The target is a LACTB2 winged helix domain-containing protein from Chloroflexota, possibly just one domain of it: MVAGHGEIYTATEKADAAIEYTIERLESILEGIREALDDGKARTAGEVLKIVADAQGVQIQALPQYVLYNTTVQSALSTLYQRGEIYPLFQDNSLAWSRSQ

The starting design is a 94-residue minibinder: SNGSARQLGIIFDEEDKIGFLFMLSNGQKIVVEIDYEDLSDLEKFLENRDEFREDMIERFKDSDLDASDDEIEDLADDIIDIIENILREIYNAS

Backbone model:
Amino acid sequence: MVAGHGEIYTATEKADAAIEYTIERLESILEGIREALDDGKARTAGEVLKIVADAQGVQIQALPQYVLYNTTVQSALSTLYQRGEIYPLFQDNSLAWSRSQ
Amino acid sequence: SNGSARQLGIIFDEEDKIGFLFMLSNGQKIVVEIDYEDLSDLEKFLENRDEFREDMIERFKDSDLDASDDEIEDLADDIIDIIENILREIYNAS
């Protein structure tokens, strides 16, 4: 099987710099979302995605790239919601996220 | 314990990596990083699902995770489900 390295790592070893970098990347996305909502305005996931992508220097140029990045942002929104850091607001069958309840 | 791992985050890297962050039932955090060059690699992982699953399980068991065999198998199945859903979203949109 040739899969551009289909390698699997478990990050329980703290000395592995590549795994630590991946964790830092995930935390950076969470912080980007916090900052995107820090002005007190509620924003849709799409608005958050744009702000975070711009701040991270990500250039989305194709549908598969968009789907992958949107998955990352949606997962991070879910994480912040589960931690009690952001809250859903519903208006006109639209979901937005806010730092304020 | 019969708890399942809880997904905490997924990250896709323009440098051809997928990182999955989970919290095991014992509170331990784990990152699974999968390298790929393009979507066809992900498709091949799923075409060879049994091998991919068993390779993940073997690597999880070789690590220092404090997790039951059931939780390790569930983790592998969760990762496969996530990849499958991603590919389905892409194909449905195209």

The site combines an exposed strand with a helical surface. The target's strand, Glu7 to Ala11, offers backbone hydrogen bonds to the binder's third strand. Beside it lie one target helix bearing Ile19, Thr22, Arg25 and Leu26, and a helical stretch bearing Val67, Leu68, Thr72 and Ser75. The binder's first strand reaches across these helices, and its second helix rests near Val67 and Leu68.

Every structure and outcome here is a prediction, and none draws on a binding measurement. Each candidate is built from the current lead, initially the starting design, and compared with it.

## Candidate 1: F12L

F12L, in the binder's first strand, ranks about level with the starting design. Leucine keeps phenylalanine's contact with the target's Leu68 and adds Tyr69, while its backbone hydrogen-bonds to Arg25 and Thr72. Elsewhere, the binder's Leu39 loses the target's Pro64. An aromatic ring seems optional here, but the change is not kept.

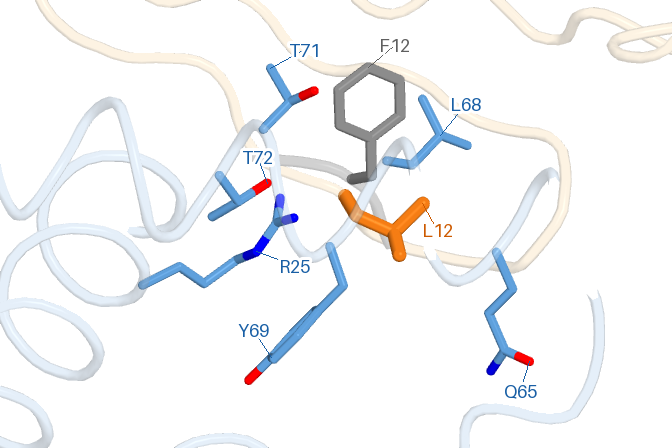
F12L near the target's Arg25, Leu68, Tyr69 and Thr72, with the old side chain in gray, the new one in orange and target residues in blue. In every panel, a dashed line is a polar contact in that particular model; the description keeps to bonds found in a majority of the models.

## Candidate 2: E37S

Shortening a binder loop residue with E37S makes no real difference in silico. The glutamate only grazes the target's Gly4, and serine finds no lasting partner, so there was probably little to lose. The lead stays as it is.

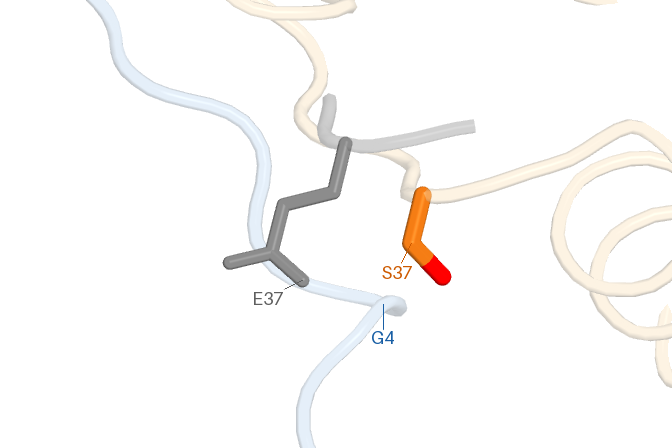
E37S beside the target's Gly4.

## Candidate 3: E33P and I86T

With E33P in the third strand and I86T in the second helix, the design ranks worse, and both are dropped. The binder's Glu33 had paired backbones with the target's Tyr9 and hydrogen-bonded to Thr22, while its Ile86 lay against the target's Leu68.

No reliable arrangement of the complex emerges for this candidate. Proline lacks the backbone NH used in strand pairing, and threonine offers less nonpolar surface than isoleucine, so either could be responsible.

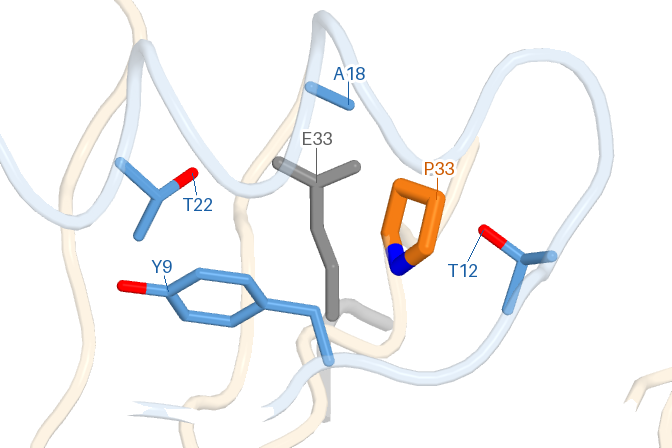
E33P with the target's Tyr9, Thr12, Ala18 and Thr22.

## Candidate 4: V31L

V31L adds one carbon to a third-strand side chain, and the result outperforms the starting design in silico. Valine paired its backbone with the target's Ala11 and touched Ile19 and Thr22. Leucine pairs with Tyr9 instead, and nestles against Tyr9, Ala18 and Thr22.

The strand pairing has thus slipped by two residues. A likely reading is that the longer side chain fits well between the target's strand and helix in this new register. This becomes the current lead.

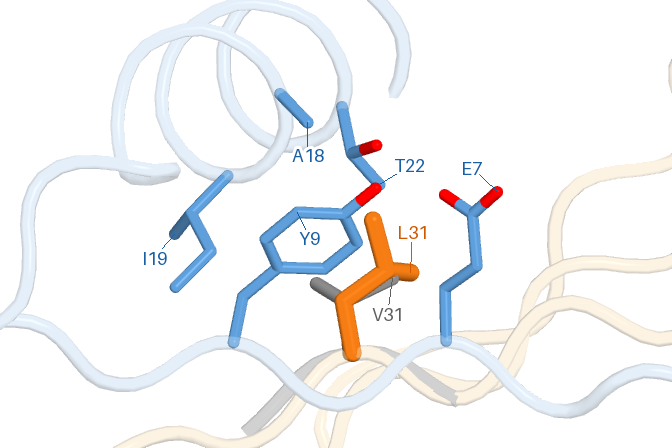
V31L among the target's Glu7, Tyr9, Ala18, Ile19 and Thr22, with the old binder overlaid on the new pose.

## Candidate 5: I11V

Trimming the first strand with I11V leaves the ranking essentially unchanged. Isoleucine reaches the target's Arg25 and Leu26, whereas valine reaches only Arg25. The Leu26 contact appears dispensable in this setting, though the lead retains Ile11.

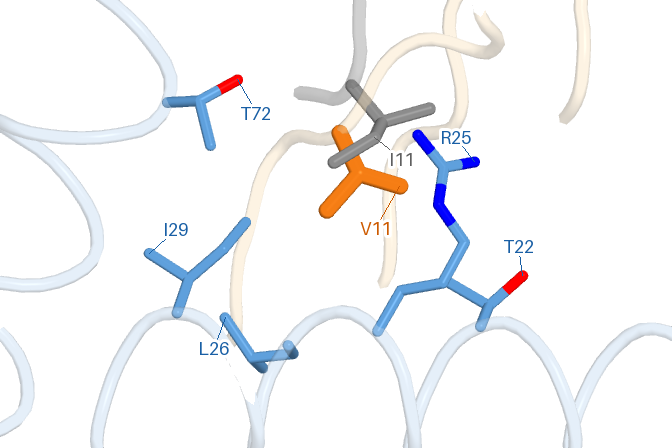
I11V with the target's Thr22, Arg25, Leu26, Ile29 and Thr72.

## Candidate 6: I90V

I90V, in the second helix, performs much like the current lead. The smaller side chain holds on to the target's Val67 and trades Pro64 for Leu63. One nonpolar contact replaces another, which may explain the tie, and the change is set aside.

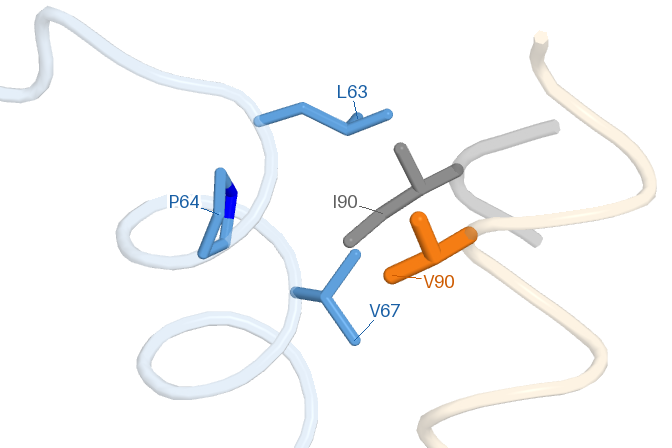
I90V facing the target's Leu63, Pro64 and Val67.

## Candidate 7: D64P

The loop change D64P ranks neither better nor worse. The binder's Asp64 sits close to the target's Glu13, bringing two negative charges together. Proline removes that pairing and touches the target's Thr12, while the binder's Ile18 loses its contact with the target's Leu68. Either the repulsion is mild or its relief is offset, and Asp64 stays.

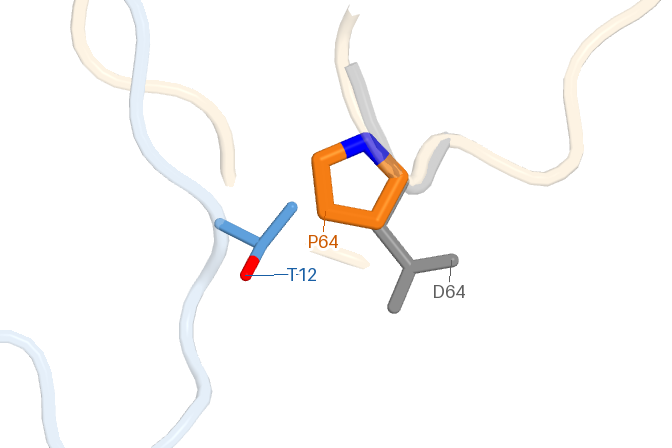
D64P next to the target's Thr12, with the old binder overlaid on the new pose.

## Candidate 8: E14K and E37D

Two loop changes, E14K and E37D, together tie with the current lead. The binder's Glu14 only brushes the target's Val58, and lysine settles on no partner. At position 37, aspartate picks up the target's His5 where glutamate had no regular contact. Both positions look peripheral, and neither change is carried forward.

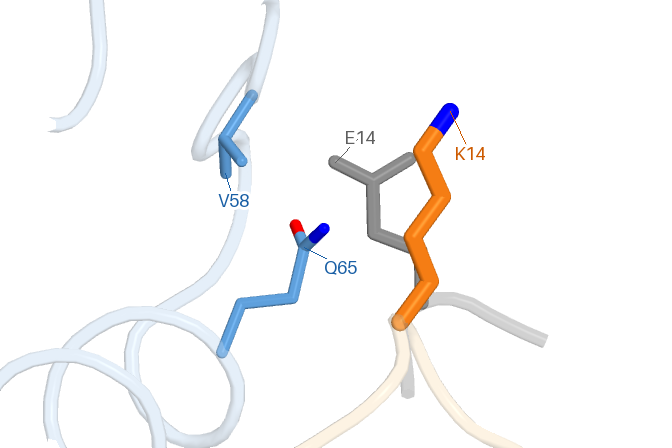
E14K near the target's Val58 and Gln65.

## Candidate 9: R6I and G9V

R6I and G9V put branched side chains into the first strand, and the ranking hardly moves. Position 6 has no persistent target contact either way. The binder's Gly9 skimmed the target's Leu26 and Ser75, and valine now forms a backbone hydrogen bond to Ser75.

The binder also shifts, with its Ile11 taking over from Ile10 at the target's Thr71 and Thr72. Contacts seem to be reassigned more than improved, and the lead is unchanged.

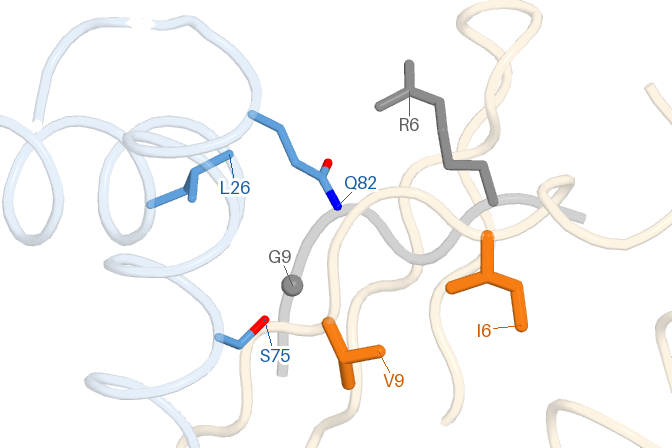
G9V and R6I with the target's Leu26, Ser75 and Gln82.

## Candidate 10: F12Y and I86M

Combining F12Y in the first strand with I86M in the second helix gives a design on a par with the lead. Tyrosine still meets the target's Leu68, but lacks the backbone hydrogen bonds to Arg25 and Thr72 that Phe12 makes in the current lead. At binder position 86, the contact moves from the target's Leu68 to Thr71. Both replacements remain bulky and largely nonpolar, perhaps why they are tolerated, but neither is adopted.

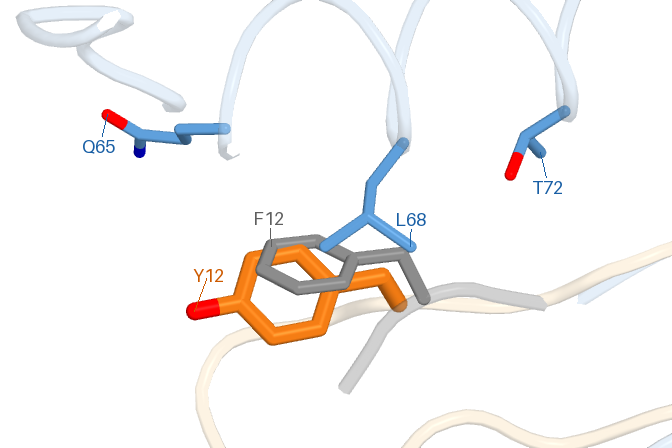
F12Y beside the target's Gln65, Leu68 and Thr72.

## Candidate 11: K29Y and E89Q

K29Y in the third strand, joined by E89Q in the second helix, ranks better and takes over as the current lead. Lysine lay against the target's Ile23. Tyrosine keeps that contact and adds a backbone hydrogen bond with Ala11, extending the strand pairing. At position 89, glutamate just reached the target's Val67 and Thr71, and glutamine just reaches Val67.

Tyrosine favors strands and suits a nonpolar neighbor, making it a plausible contributor. Neither change is tested alone, however, so the gain belongs to the pair.

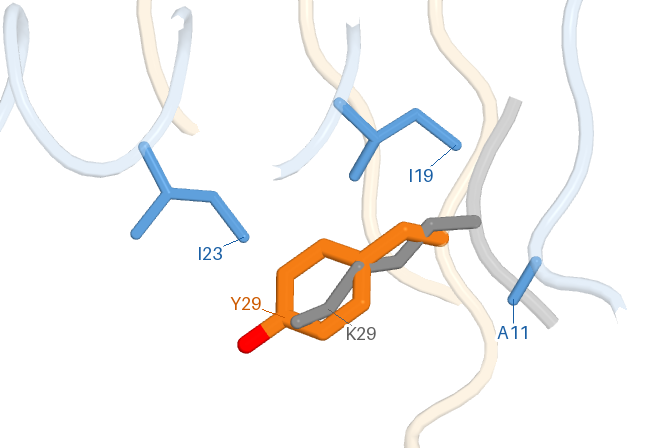
K29Y with the target's Ala11, Ile19 and Ile23.

## Candidate 12: E33V

On its own, the third-strand change E33V underperforms in silico. In the current register, the binder's Glu33 pairs backbones with the target's Glu7 and leans on Tyr9, and valine does both as well. The contacts do not explain the drop. A long polar side chain may simply suit this spot better, and Glu33 is retained.

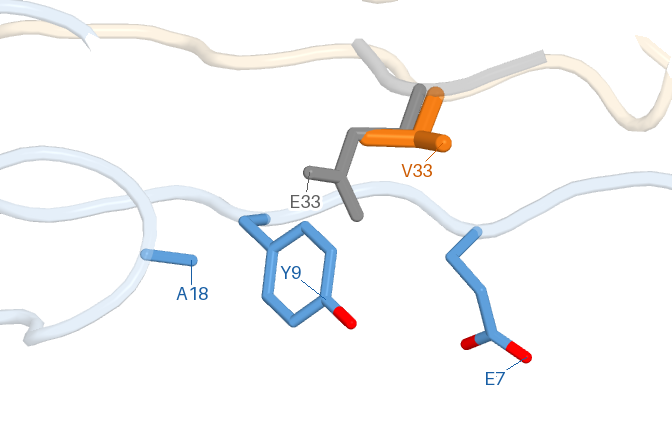
E33V alongside the target's Glu7, Tyr9 and Ala18.

## Candidate 13: L31K and E33D

Changing the third strand at two places, L31K and E33D, yields a design that ranks worse. Lysine preserves leucine's backbone pairing and its contacts with the target's Tyr9, Ala18, Ile19 and Thr22, but brings a charge into largely nonpolar surroundings. Aspartate still pairs with the target's Glu7, yet no longer reaches Tyr9. Either could account for the loss, and both are discarded.

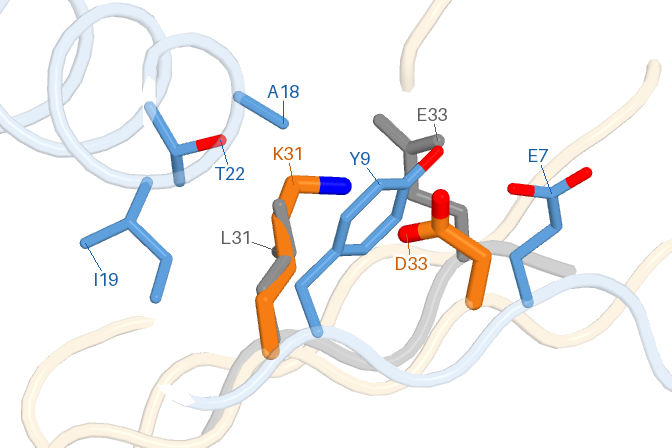
L31K and E33D with the target's Glu7, Tyr9, Ala18, Ile19 and Thr22.

## Candidate 14: F20A

F20A removes a ring from the second strand and underperforms the current lead in silico. Neither side chain makes a sustained contact with the target. The phenylalanine may instead support the binder's own core, holding the sheet in shape, though that is an inference. Phe20 stays.

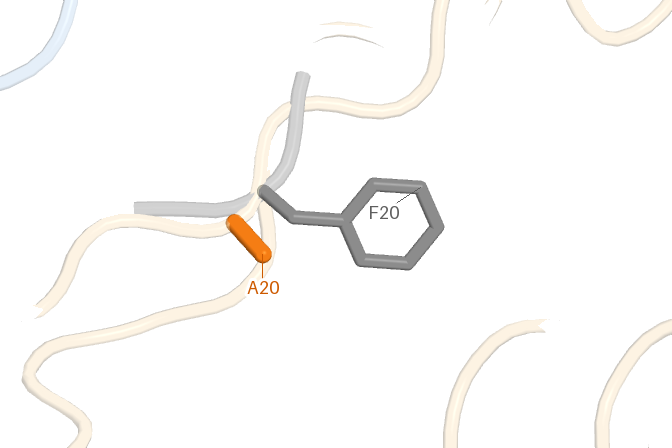
F20A, with no target residue near enough to be drawn.

## Candidate 15: L31N

With L31N in the third strand, the design ranks far worse. Asparagine maintains the backbone bond to the target's Tyr9 and still touches Tyr9 and Thr22, but gives up Ala18 and Ile19. The binder's Phe60 also loses the target's Ile8.

Asparagine is close to leucine in size, so its polarity is the likely problem, in keeping with the earlier lysine candidate. Backbone pairing alone does not appear to be enough here, and Leu31 remains.

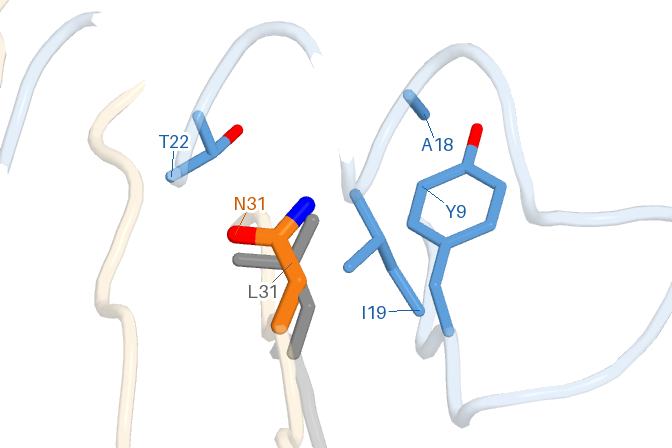
L31N among the target's Tyr9, Ala18, Ile19 and Thr22.

## Candidate 16: I30V

I30V takes one carbon from the third strand and outperforms the current lead in silico, replacing it. Isoleucine only grazes the target's Tyr9, and valine lightly touches Tyr9 and Thr10.

The clearer differences are in the first strand. The binder's Ile10 gains a backbone hydrogen bond and a close contact with the target's Ser75, and its Phe12 gains a backbone hydrogen bond to the target's Thr72. The smaller side chain may let the sheet settle more snugly, though the local contacts do not establish this.

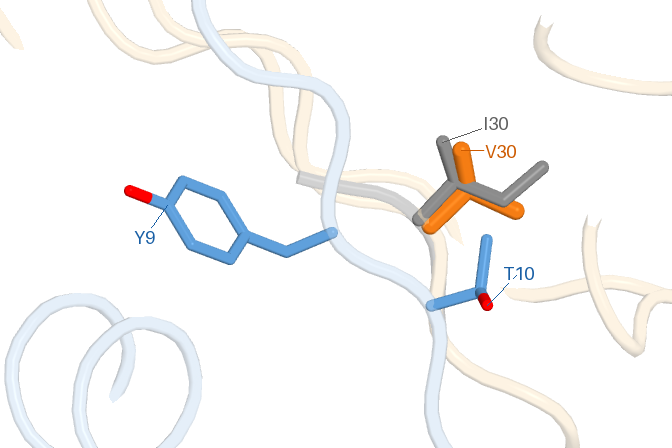
I30V next to the target's Tyr9 and Thr10.

## Candidate 17: A93L

Near the binder's C-terminus, A93L ranks worse and is not kept. Alanine has no regular partner in the current lead, and leucine reaches the target's Leu63. Meanwhile, the binder's Leu8 loses its backbone bond to the target's Thr79, and its Ile10 lets go of the target's Ser75. The new contact at the rim may come at the expense of the first strand's fit.

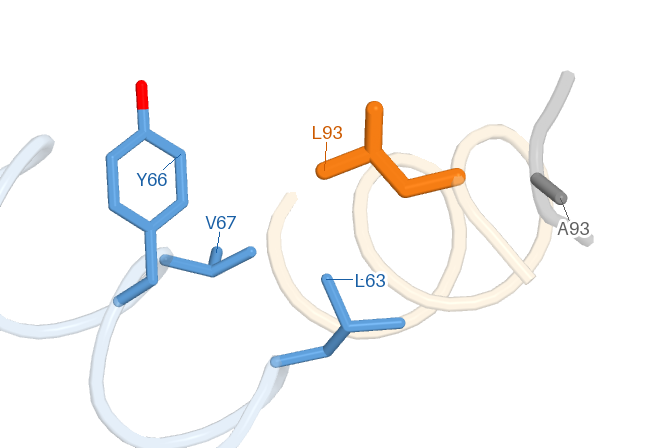
A93L facing the target's Leu63, Tyr66 and Val67.

## Candidate 18: G19L

G19L adds a side chain to the second strand, and the candidate underperforms in silico. Glycine had no lasting target contact, and leucine makes only glancing ones with the target's Thr22 and Arg25. The binder's Asp38 also loses the target's Gly4. The bulk may disturb the fit while covering little surface, so Gly19 stays.

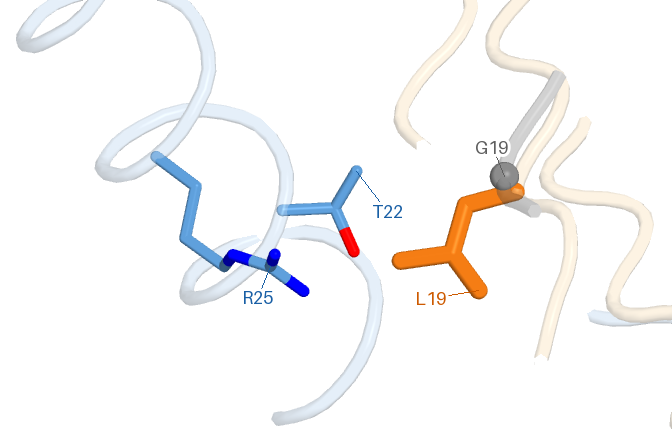
G19L near the target's Thr22 and Arg25.

## What this target wants

The best design overall is candidate 16, which carries V31L, K29Y, E89Q and I30V: SNGSARQLGIIFDEEDKIGFLFMLSNGQYVLVEIDYEDLSDLEKFLENRDEFREDMIERFKDSDLDASDDEIEDLADDIIDIIENILRQIYNAS

It ranks far better than the starting design, and its interface is predicted with confidence.

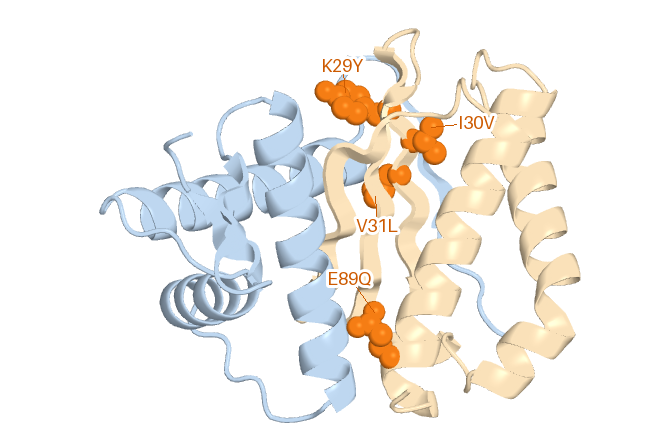
The whole final complex, with the target in pale blue, the binder in pale orange and side chains that differ from the start as orange spheres.

The predictions favor a binder that extends the target's exposed strand, with binder Tyr29, Leu31 and Glu33 pairing with target Ala11, Tyr9 and Glu7, respectively. Position 31 shows the strongest preference, for a nonpolar leucine lying against the target's Tyr9, Ala18, Ile19 and Thr22. Position 33 does best with glutamate among the residues tried, and position 30 prefers valine to isoleucine. Tyr29 covers the target's Ile19 and Ile23, although its benefit is seen only together with Gln89.

A second anchor comes from the backbone of binder Leu8, Ile10 and Phe12, which hydrogen-bonds to the target's Thr79, Ser75 and Thr72. Binder Phe12, Ile86 and Ile90 cover the patch around the target's Val67 and Leu68. These positions and Ile11 accept similar, mostly nonpolar replacements, and the loop changes at 14, 37 and 64 matter little.

The predictions argue against polar side chains at binder position 31, valine at 33, loss of the ring at 20, and leucine's bulk at 19 or 93. Proline in the pairing strand is also suspect, though it is never tested alone. A new contact is no guarantee of better predicted binding, so each change is best judged by how the whole binder then sits on the target.